Designing an antibody Fv against a bacterial ABC transporter

The target was a putative bacteriocin export ABC transporter from Abiotrophia: MIHLAHIDKKFGRHQVLKDVNLDVPAHSFTVIHGKSGSGKSTLLNILGLLTHYDAGQYQLFGQPAPAPYSSQAMKLRREAISYVFQNFALIDNESIEQNLKLASHYLPKSQASRQAMLAALEAVNLDLPLKTKVYTMSGGEKQRLALARLKLRDSRLILADEPTGSLDAENKTIIIQLLRSFADQGKAVLVVTHDPDFLEVADSRMELN

The starting Fv, numbered sequentially along each chain, was: VH: QVQLQESGPGLVKPSETLSLTCTVSGFSDDVYDLHWVRQAPGKGLEWLGVIESDEIAYYNTPFTSRLTISVDTSKNQFSLKLSSVTAADTAVYYCARTKNGAFSHWGQGTLVTVSS VL: EIVLTQSPDFQSVTPKEKVTITCRASQSVYIFVHWYQQKPDQSPKLLIKHASFLESGIPSRFSGSGSGTDFTLTINSLEAEDAATYYCQQSFSRPFTFGQGTKLEIK

Modelled complex:
């Protein structure tokens, strides 16, 4: 799925990533850990085609990765890559249904159907009506909606940035295990985090710095 | 407080249709999904099916041809119909709700006896 | 369909003893197992969620553990009121399924 060889990244004079090598296969759960400021989010943004790298090679899905500003990158971000963020990346004043519809705008009609949305919510055990406004939901419920969104898109690659931040112990455990189950079902899952609880489910690990 | 209460006839003849209602009270805007679970006398718990807030039902495999679960959202009332009953369908029937997959709320249960 | 097998089916126990009940799933259910207590003529009562998380209002003598296929409910100092039947349930995939139950009686 992902192959990085000798990746470097600088911001000004600050070297954020140096000689980073990584392989992420399908059916895998990879954890990238390290302290705050170690470049974890920068690496995730490179992998997600959100920012460029300065040197090295990045192959995505067996092909050279497209430039972040290209139409090819926009298609991959829309159709093949799903993101899970600590801040959920949801539209708070819209409903569950509206958030799912927006995420599926470019998908085939069968994947954007009401039945597909309900199946995605079932897969994460989110027991709320489709018309529920997101701002009324708990953090755990919001993160489950974010996971339902990626199930609906049927993405090949899941990139998660501190996906359990600010969750209580029960909801953290649920999110970790759902992500593990997605990897077991064929997806490539990559998590950047400082939370050691992810190491118990990881197939491979990488420490930055 | 959310409360669930089953109601319906306690006796049903073989080959007829068992019909139950579950009334949900103490709640106005968070009726999510409703499950039906039964328990034959002296036996364990058996999941029958669920109806979700958009009125789509999912049934346990042995019951797909005989079971109908429905909802009247205007009354917060849920219905179970099980056709062609036999003595094997004698059980206490519960309606229940989940939170994150765990059955956190149960009705009191109602015994339905199938006997001629 | 995921089959849950409990052990033992029945146990006669002395008050204050530690009691262990097991639940084995026919395939991995990760941590999506829940435990219930059912007293005669009562509805089931949720005790433990997601393998190890105690439901609000449940005494701390109850605890749960496990992941994958093997799960355990523990009562660390049995009280007379704990005489009941205990069930595990999985919510990883539909149909939801229950273990066959474990009946605890007081000696």
């Amino acid at each position: 799925m992902i192959h990085l060889a000798h990746i470097d990244k600088k911001f000004g004079r600050h070297q954020v990533l140096k000689d980073v090598n990584l392989d992420v296969p399908a059916h895998s759960f990879t954890v990238i850990h390290g302290k705050s400021g170690s470049g974890k989010s920068t690496l995730l943004n490179i992998l997600g085609l959100l920012t460029h790298y300065d040197a090295g090679q990045y192959q995505l899905f067996g092909q050279p990765a497209p430039a972040p500003y290209s139409s090819q990158a926009m298609k991959l971000r829309r159709e093949a890559i799903s993101y899970v963020f600590q801040n959920f990346a949801l539209i708070d004043n819209e409903s569950i249904e509206q958030n799912l519809k927006l995420a599926s705008h470019y998908l085939p009609k069968s994947q954007a159907s009401r039945q597909a949305m309900l199946a995605a919510l079932e897969a994460v055990n989110l027991d709320l009506p489709l018309k529920t406004k997101v701002y009324t939901m708990s953090g755990g419920e919001k993160q489950r909606l974010a996971l339902a969104r990626l199930k609906l898109r049927d993405s090949r690659l899941i990139l998660a940035d501190e996906p359990t931040g600010s969750l209580d112990a029960e909801n953290k455990t649920i999110i970790i295990q759902l992500l593990r189950s997605f990897a077991d079902q064929g997806k490539a899952v990559l998590v950047v985090t400082h939370d050691p609880d992810f190491l118990e489910v990881a197939d491979s690990r990488m420490e930055l710095n | 407080q959310v409360q669930l209460q089953e109601s319906g006839p306690g006796l049903v003849k073989p080959s007829e249709t068992l019909s139950l209602t579950c009334t949900v009270s103490g709640f106005s805007d968070d009726v999510y999904d409703l499950h039906w679970v039964r328990q034959a006398p002296g036996k364990g718990l058996e999941w029958l099916g669920v109806i979700e807030s958009d009125e789509i039902a999912y049934y346990n495999t042995p019951f797909t041809s005989r079971l109908t679960i429905s909802v009247d959202t205007s009354k917060n009332q849920f219905s179970l119909k099980l056709s062609s009953v036999t003595a094997a369908d004698t059980a206490v029937y519960y309606c229940a709700r989940t939170k994150n997959g765990a059955f956190s709320h149960w009705g009191q249960g109602t015994l339905v006896t199938v006997s001629s | 369909e995921i089959v849950l097998t409990q052990s033992p089916d029945f146990q006669s126990v002395t008050p204050k003893e530690k009691v262990t009940i097991t639940c084995r799933a026919s395939q991995s259910v990760y941590i999506f197992v829940h435990w219930y207590q059912q007293k005669p003529d009562q509805s089931p009562k949720l005790l433990i969620k997601h393998a190890s998380f105690l439901e609000s209002g449940i005494p701390s003598r109850f605890s749960g553990s496990g992941s994958g296929t093997d799960f355990t409910l523990t009562i660390n100092s049995l009280e007379a009121e704990d005489a009941a039947t205990y069930y595990c349930q999985q919510s990883f995939s539909r149909p939801f399924t229950f273990g066959q139950g474990t009946k605890l009686e007081i000696k």

All structures and outcomes here came from computed predictions, and no affinity was measured.

The first mutant combined VH S53D and T98S and was predicted to be neutral. VH D53 reached target P129 and hydrogen-bonded to the backbone of target L130, while VH S98 kept a hydrogen bond to target D127. VL F92 lost target S181, possibly offsetting the gains. The starting design remained the current lead.

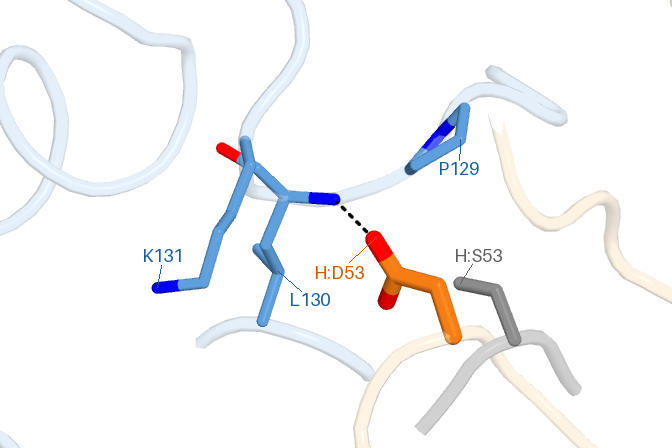
VH S53D is shown with the old side chain in gray, the new one in orange, and target P129, L130 and K131 in blue. Here and below, any dashes link polar atoms that lie close in one sampled model; only those that persist from model to model count as bonds in the text.

With VH D54W and VL I31Y, predicted binding was weaker. VH D54's salt bridge to target R114 disappeared, and the Fv took a different pose, with VL position 31 against target H6 instead of T173 and Q177. Either larger side chain could have prompted the move.

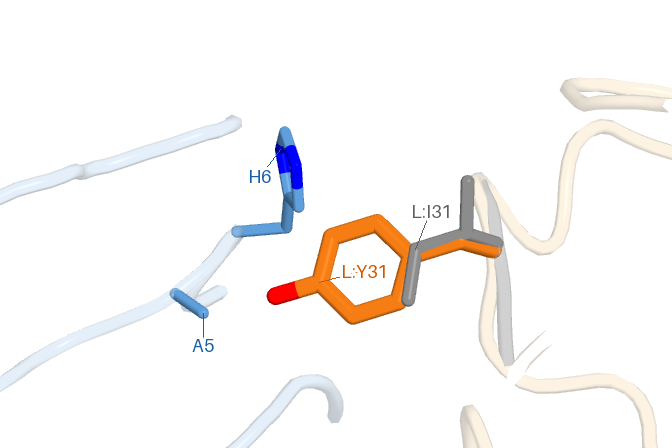
VL I31Y is shown near target A5 and H6, with the old binder overlaid on the new pose.

VH E52F with VL F53Y was predicted to be strongly deleterious. The pair removed a negative charge near target E122 and added a hydroxyl to a ring lying against target A169, E170 and T173. No reliable pose emerged, so contacts could not explain the loss.

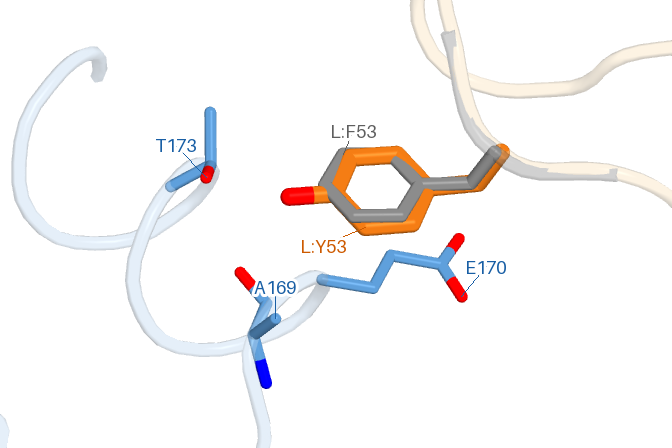
VL F53Y is overlaid on the earlier pose beside target A169, E170 and T173.

VH G101E alone gave much lower predicted affinity. This CDR-H3 glycine had sat just within reach of target N125 and D127, and the mutant could not be placed with confidence. Glutamate probably brought both crowding and charge repulsion next to the target's aspartate.

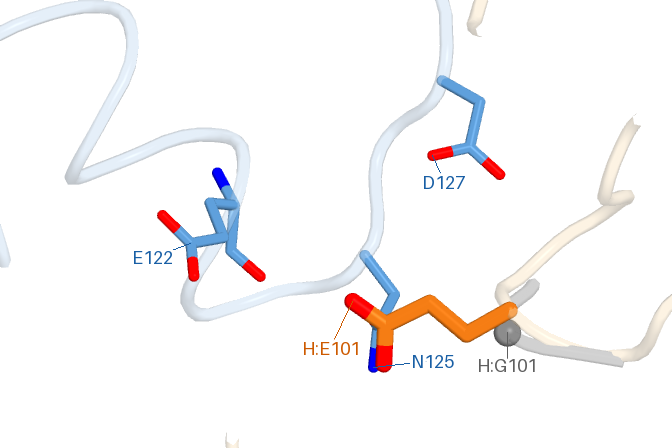
VH G101E is overlaid on the earlier pose beside target E122, N125 and D127.

For VH D30E plus N100S, the predicted effect was positive, and this mutant became the current lead. VH position 30 had no stable contact before or after. VH S100 kept the asparagine's hydrogen bonds, one to target R144 and one from its backbone to target D127. These unchanged contacts did not reveal which mutation helped.

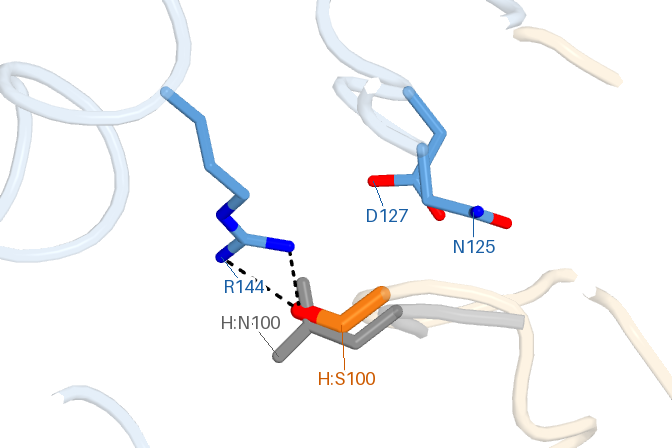
VH N100S is shown with target N125, D127 and R144.

The VL I31T and F32K mutant was predicted to bind far more weakly. The original CDR-L1 residues had covered T173, Q177 and L178 on a target helix, and their replacements yielded no dependable pose. Polar and charged side chains probably suited this partly hydrophobic surface poorly.

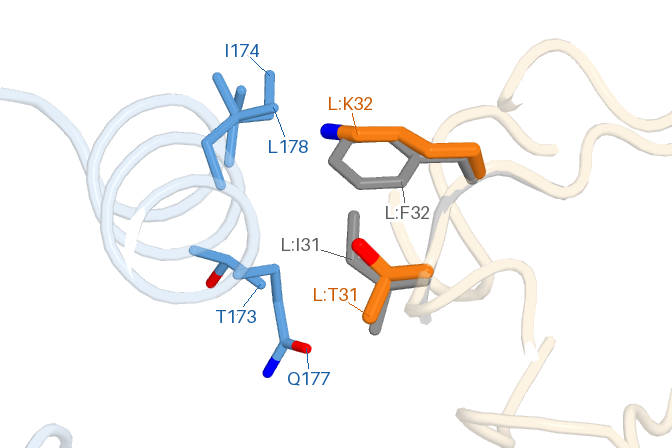
VL I31T and F32K are overlaid on the earlier pose beside target T173, I174, Q177 and L178.

VH I56L with VL F32W also had a large negative predicted effect. VH L56 gave up target L118 and only grazed Q115. VL W32 still met target Q177 and L178, but VL Y30 lost target Q177 and VL F92 lost target S181. The larger ring may have displaced its neighbors, though neither mutation was tested alone.

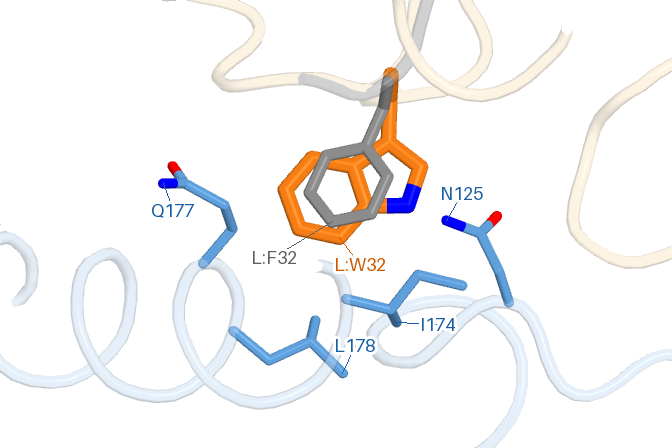
VL F32W is shown with target N125, I174, Q177 and L178.

Combining VH T98S with VL F53K made predicted binding much weaker. The pose changed, and the two positions lost their respective contacts with target D127 and the helix carrying target A169, E170 and T173. Since VH T98S had been tolerated in the first mutant, replacing the CDR-L2 ring with lysine was the likelier cause.

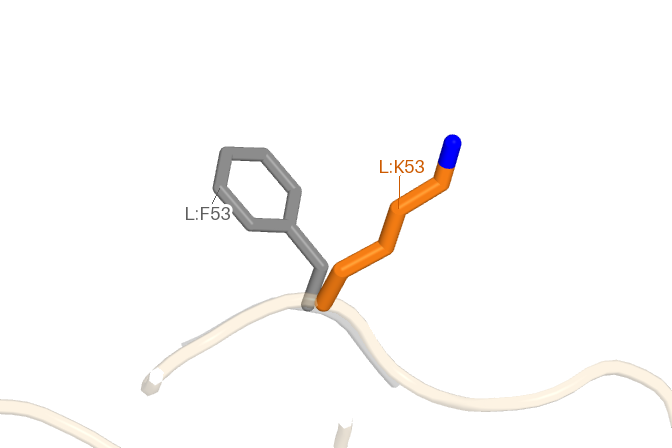
VL F53K is shown with the old binder overlaid on the new pose and no target residue close enough to draw.

VH D33N was predicted to be beneficial and was carried into the current lead. The CDR-H1 aspartate had only skimmed target D127, whereas asparagine rested against it and formed a hydrogen bond. VL F32 also gained target I174, although VH S100 lost its backbone bond to target D127. The likely benefit was exchanging a repelling charge for a similarly sized hydrogen-bond donor.

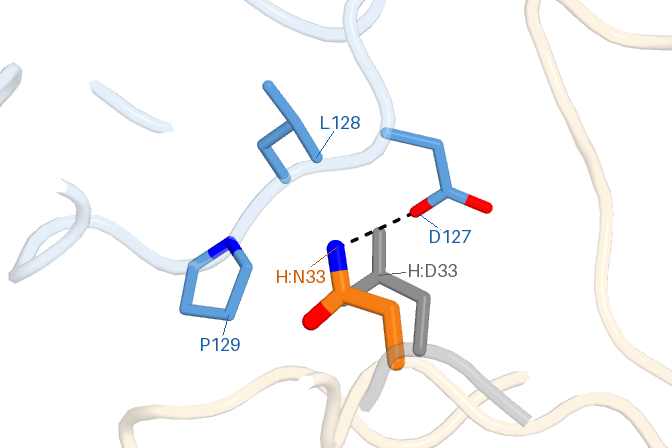
VH D33N is shown with target D127, L128 and P129.

With VH E52W and S100W, predicted affinity was far lower. VH position 52 lost target L118, and VH W100 lay against target N125, L126, E141 and R144 without serine's hydrogen bond to the arginine. The added surface apparently did not compensate, though either tryptophan could have been responsible.

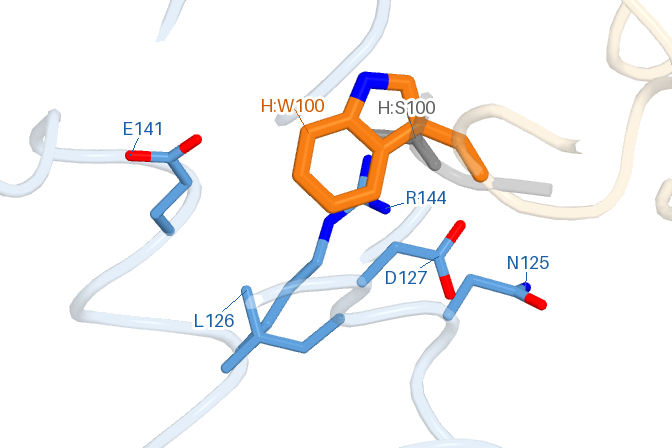
VH S100W is shown with target N125, L126, D127, E141 and R144.

The VH Y58L and VL R94S mutant was predicted to bind more tightly and became the current lead. VL R94's salt bridge to target E122 vanished, and VH L58 made only a glancing contact there, where tyrosine had made no steady one. VH Y32 gained target P129, but other contacts were lost and VH E52 approached the like-charged target E122. The contacts offered no clear explanation for the gain.

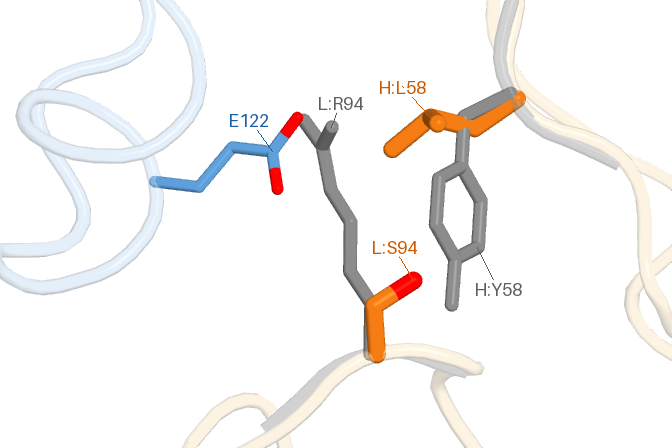
VL R94S and VH Y58L are shown with target E122.

VL S91Y had a negative predicted effect. The CDR-L3 serine had hydrogen-bonded to target N125 through both backbone and side chain. Tyrosine kept the backbone bond but reached to target D127 instead, while VH contacts with target E122 and Q115 fell away. Its bulk may have shifted the interface.

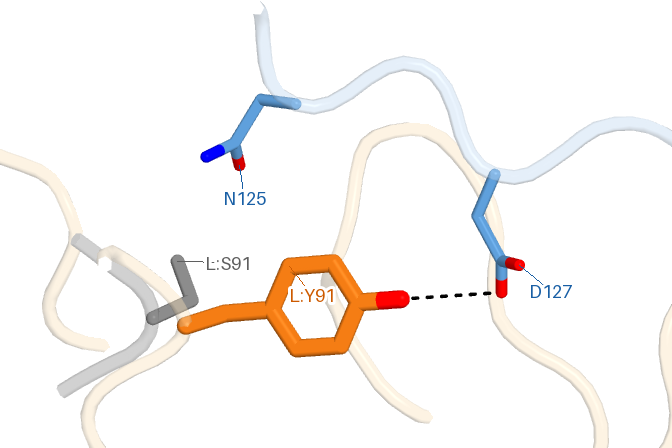
VL S91Y is shown with target N125 and D127.

VH E30D and N33D, which restored two starting residues, lowered predicted affinity. VH position 30 lost its faint contact with target P129 and K131. VH D33 still touched target D127 but lacked asparagine's hydrogen bond to that residue's backbone. This agreed with the earlier single mutation at VH 33, without excluding a role for VH 30.

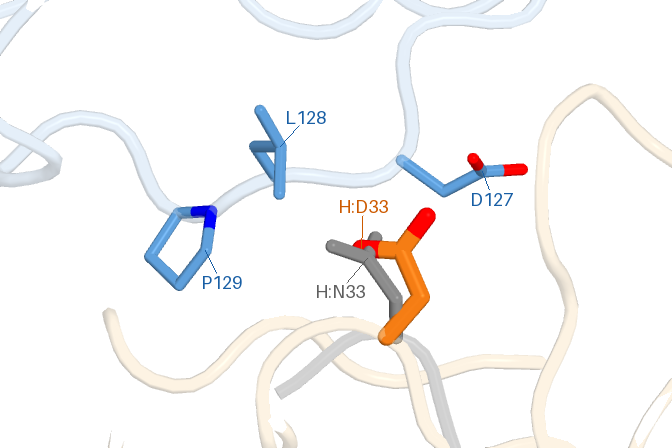
VH N33D is shown with target D127, L128 and P129.

VH S53G with T98V was predicted to be neutral, leaving the current lead in place. Glycine dropped a marginal contact with target L118, and valine touched target D127 without threonine's hydrogen bond. That bond may have been dispensable, or offset by a new one from VH E52 to the backbone of target L130.

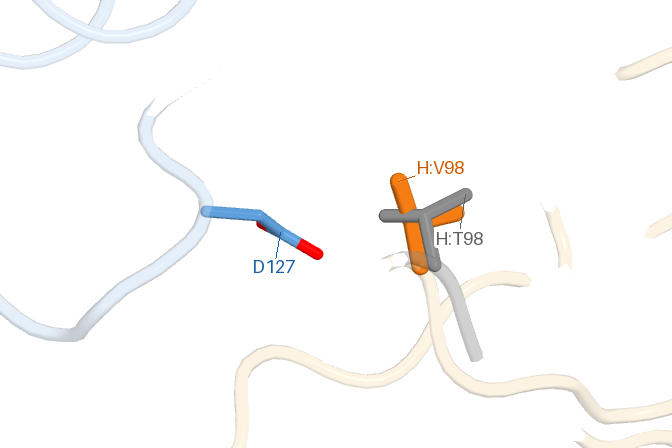
VH T98V is shown with target D127.

Together, VL Y30L and H50K were predicted to be highly deleterious. VL Y30 had lain along target R180 and S181 and hydrogen-bonded to D184, while VL H50 had bonded to target E170 and touched I174. The mutant's placement was uncertain, but losing rings that combined packing with hydrogen bonding was a plausible cause.

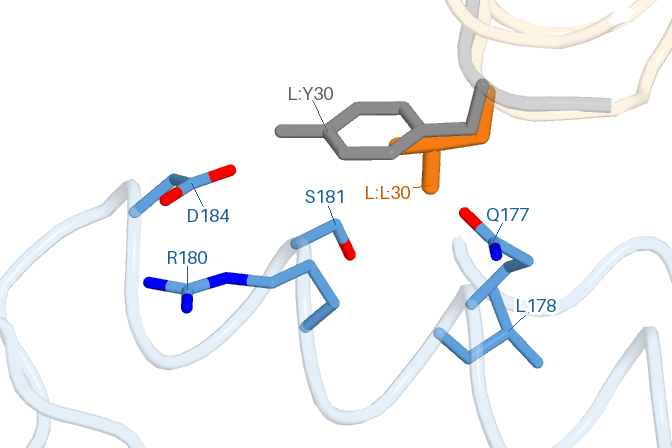
VL Y30L is overlaid on the earlier pose beside target Q177, L178, R180, S181 and D184.

With VL F32L alone, predicted binding was far weaker. Phenylalanine had pressed against target I174 and L178, whereas leucine merely brushed target N125. Hydrophobicity alone seemed insufficient here, and the ring's reach and flat shape probably mattered.

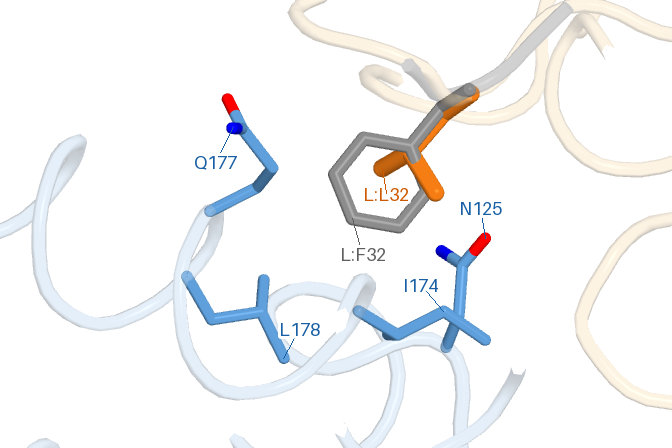
VL F32L is shown with target N125, I174, Q177 and L178.

The best design overall carried VH D30E, D33N, Y58L and N100S with VL R94S. It had a confidently modelled interface and much stronger predicted binding than the start.

Its sequence was: VH: QVQLQESGPGLVKPSETLSLTCTVSGFSDEVYNLHWVRQAPGKGLEWLGVIESDEIALYNTPFTSRLTISVDTSKNQFSLKLSSVTAADTAVYYCARTKSGAFSHWGQGTLVTVSS VL: EIVLTQSPDFQSVTPKEKVTITCRASQSVYIFVHWYQQKPDQSPKLLIKHASFLESGIPSRFSGSGSGTDFTLTINSLEAEDAATYYCQQSFSSPFTFGQGTKLEIK

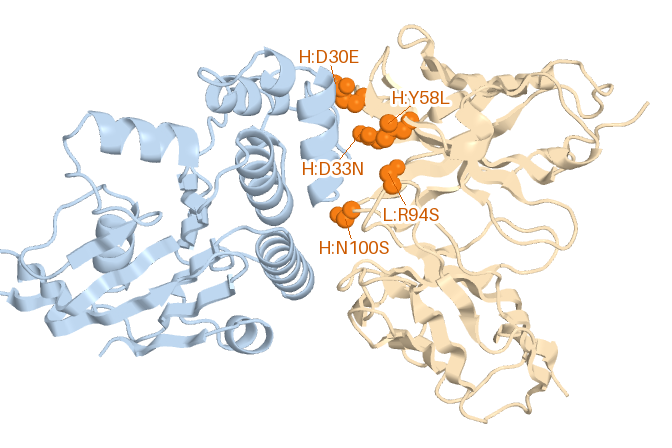
The final complex is shown with the target in pale blue, the binder in pale orange, and side chains that differ from the start as orange spheres.

Across the series, the predictions favored closely fitted, mostly aromatic VL side chains along the target's helical stretch from A169 to D184. The clearest case was phenylalanine at VL 32, over target I174 and L178: leucine was strongly disfavored alone, as were lysine and tryptophan in double mutants. VL Y30, I31, H50 and F53 also appeared worth keeping, though they were only changed in pairs. VL K49 supplied a salt bridge to target E170 but was never varied.

At the target loop around N125 and D127, the predictions favored small, uncharged residues: asparagine at VH 33, glycine at VH 101, serine at VL 91 and, less certainly, serine at VH 100. VH 53 and 98 were more tolerant. Near target L118, VH I56 seemed worth retaining, while the salt bridge from VL 94 to target E122 was dispensable. The models argued against placing acidic side chains beside target D127, crowding that loop with large rings, or stripping the aromatic cover from the helix.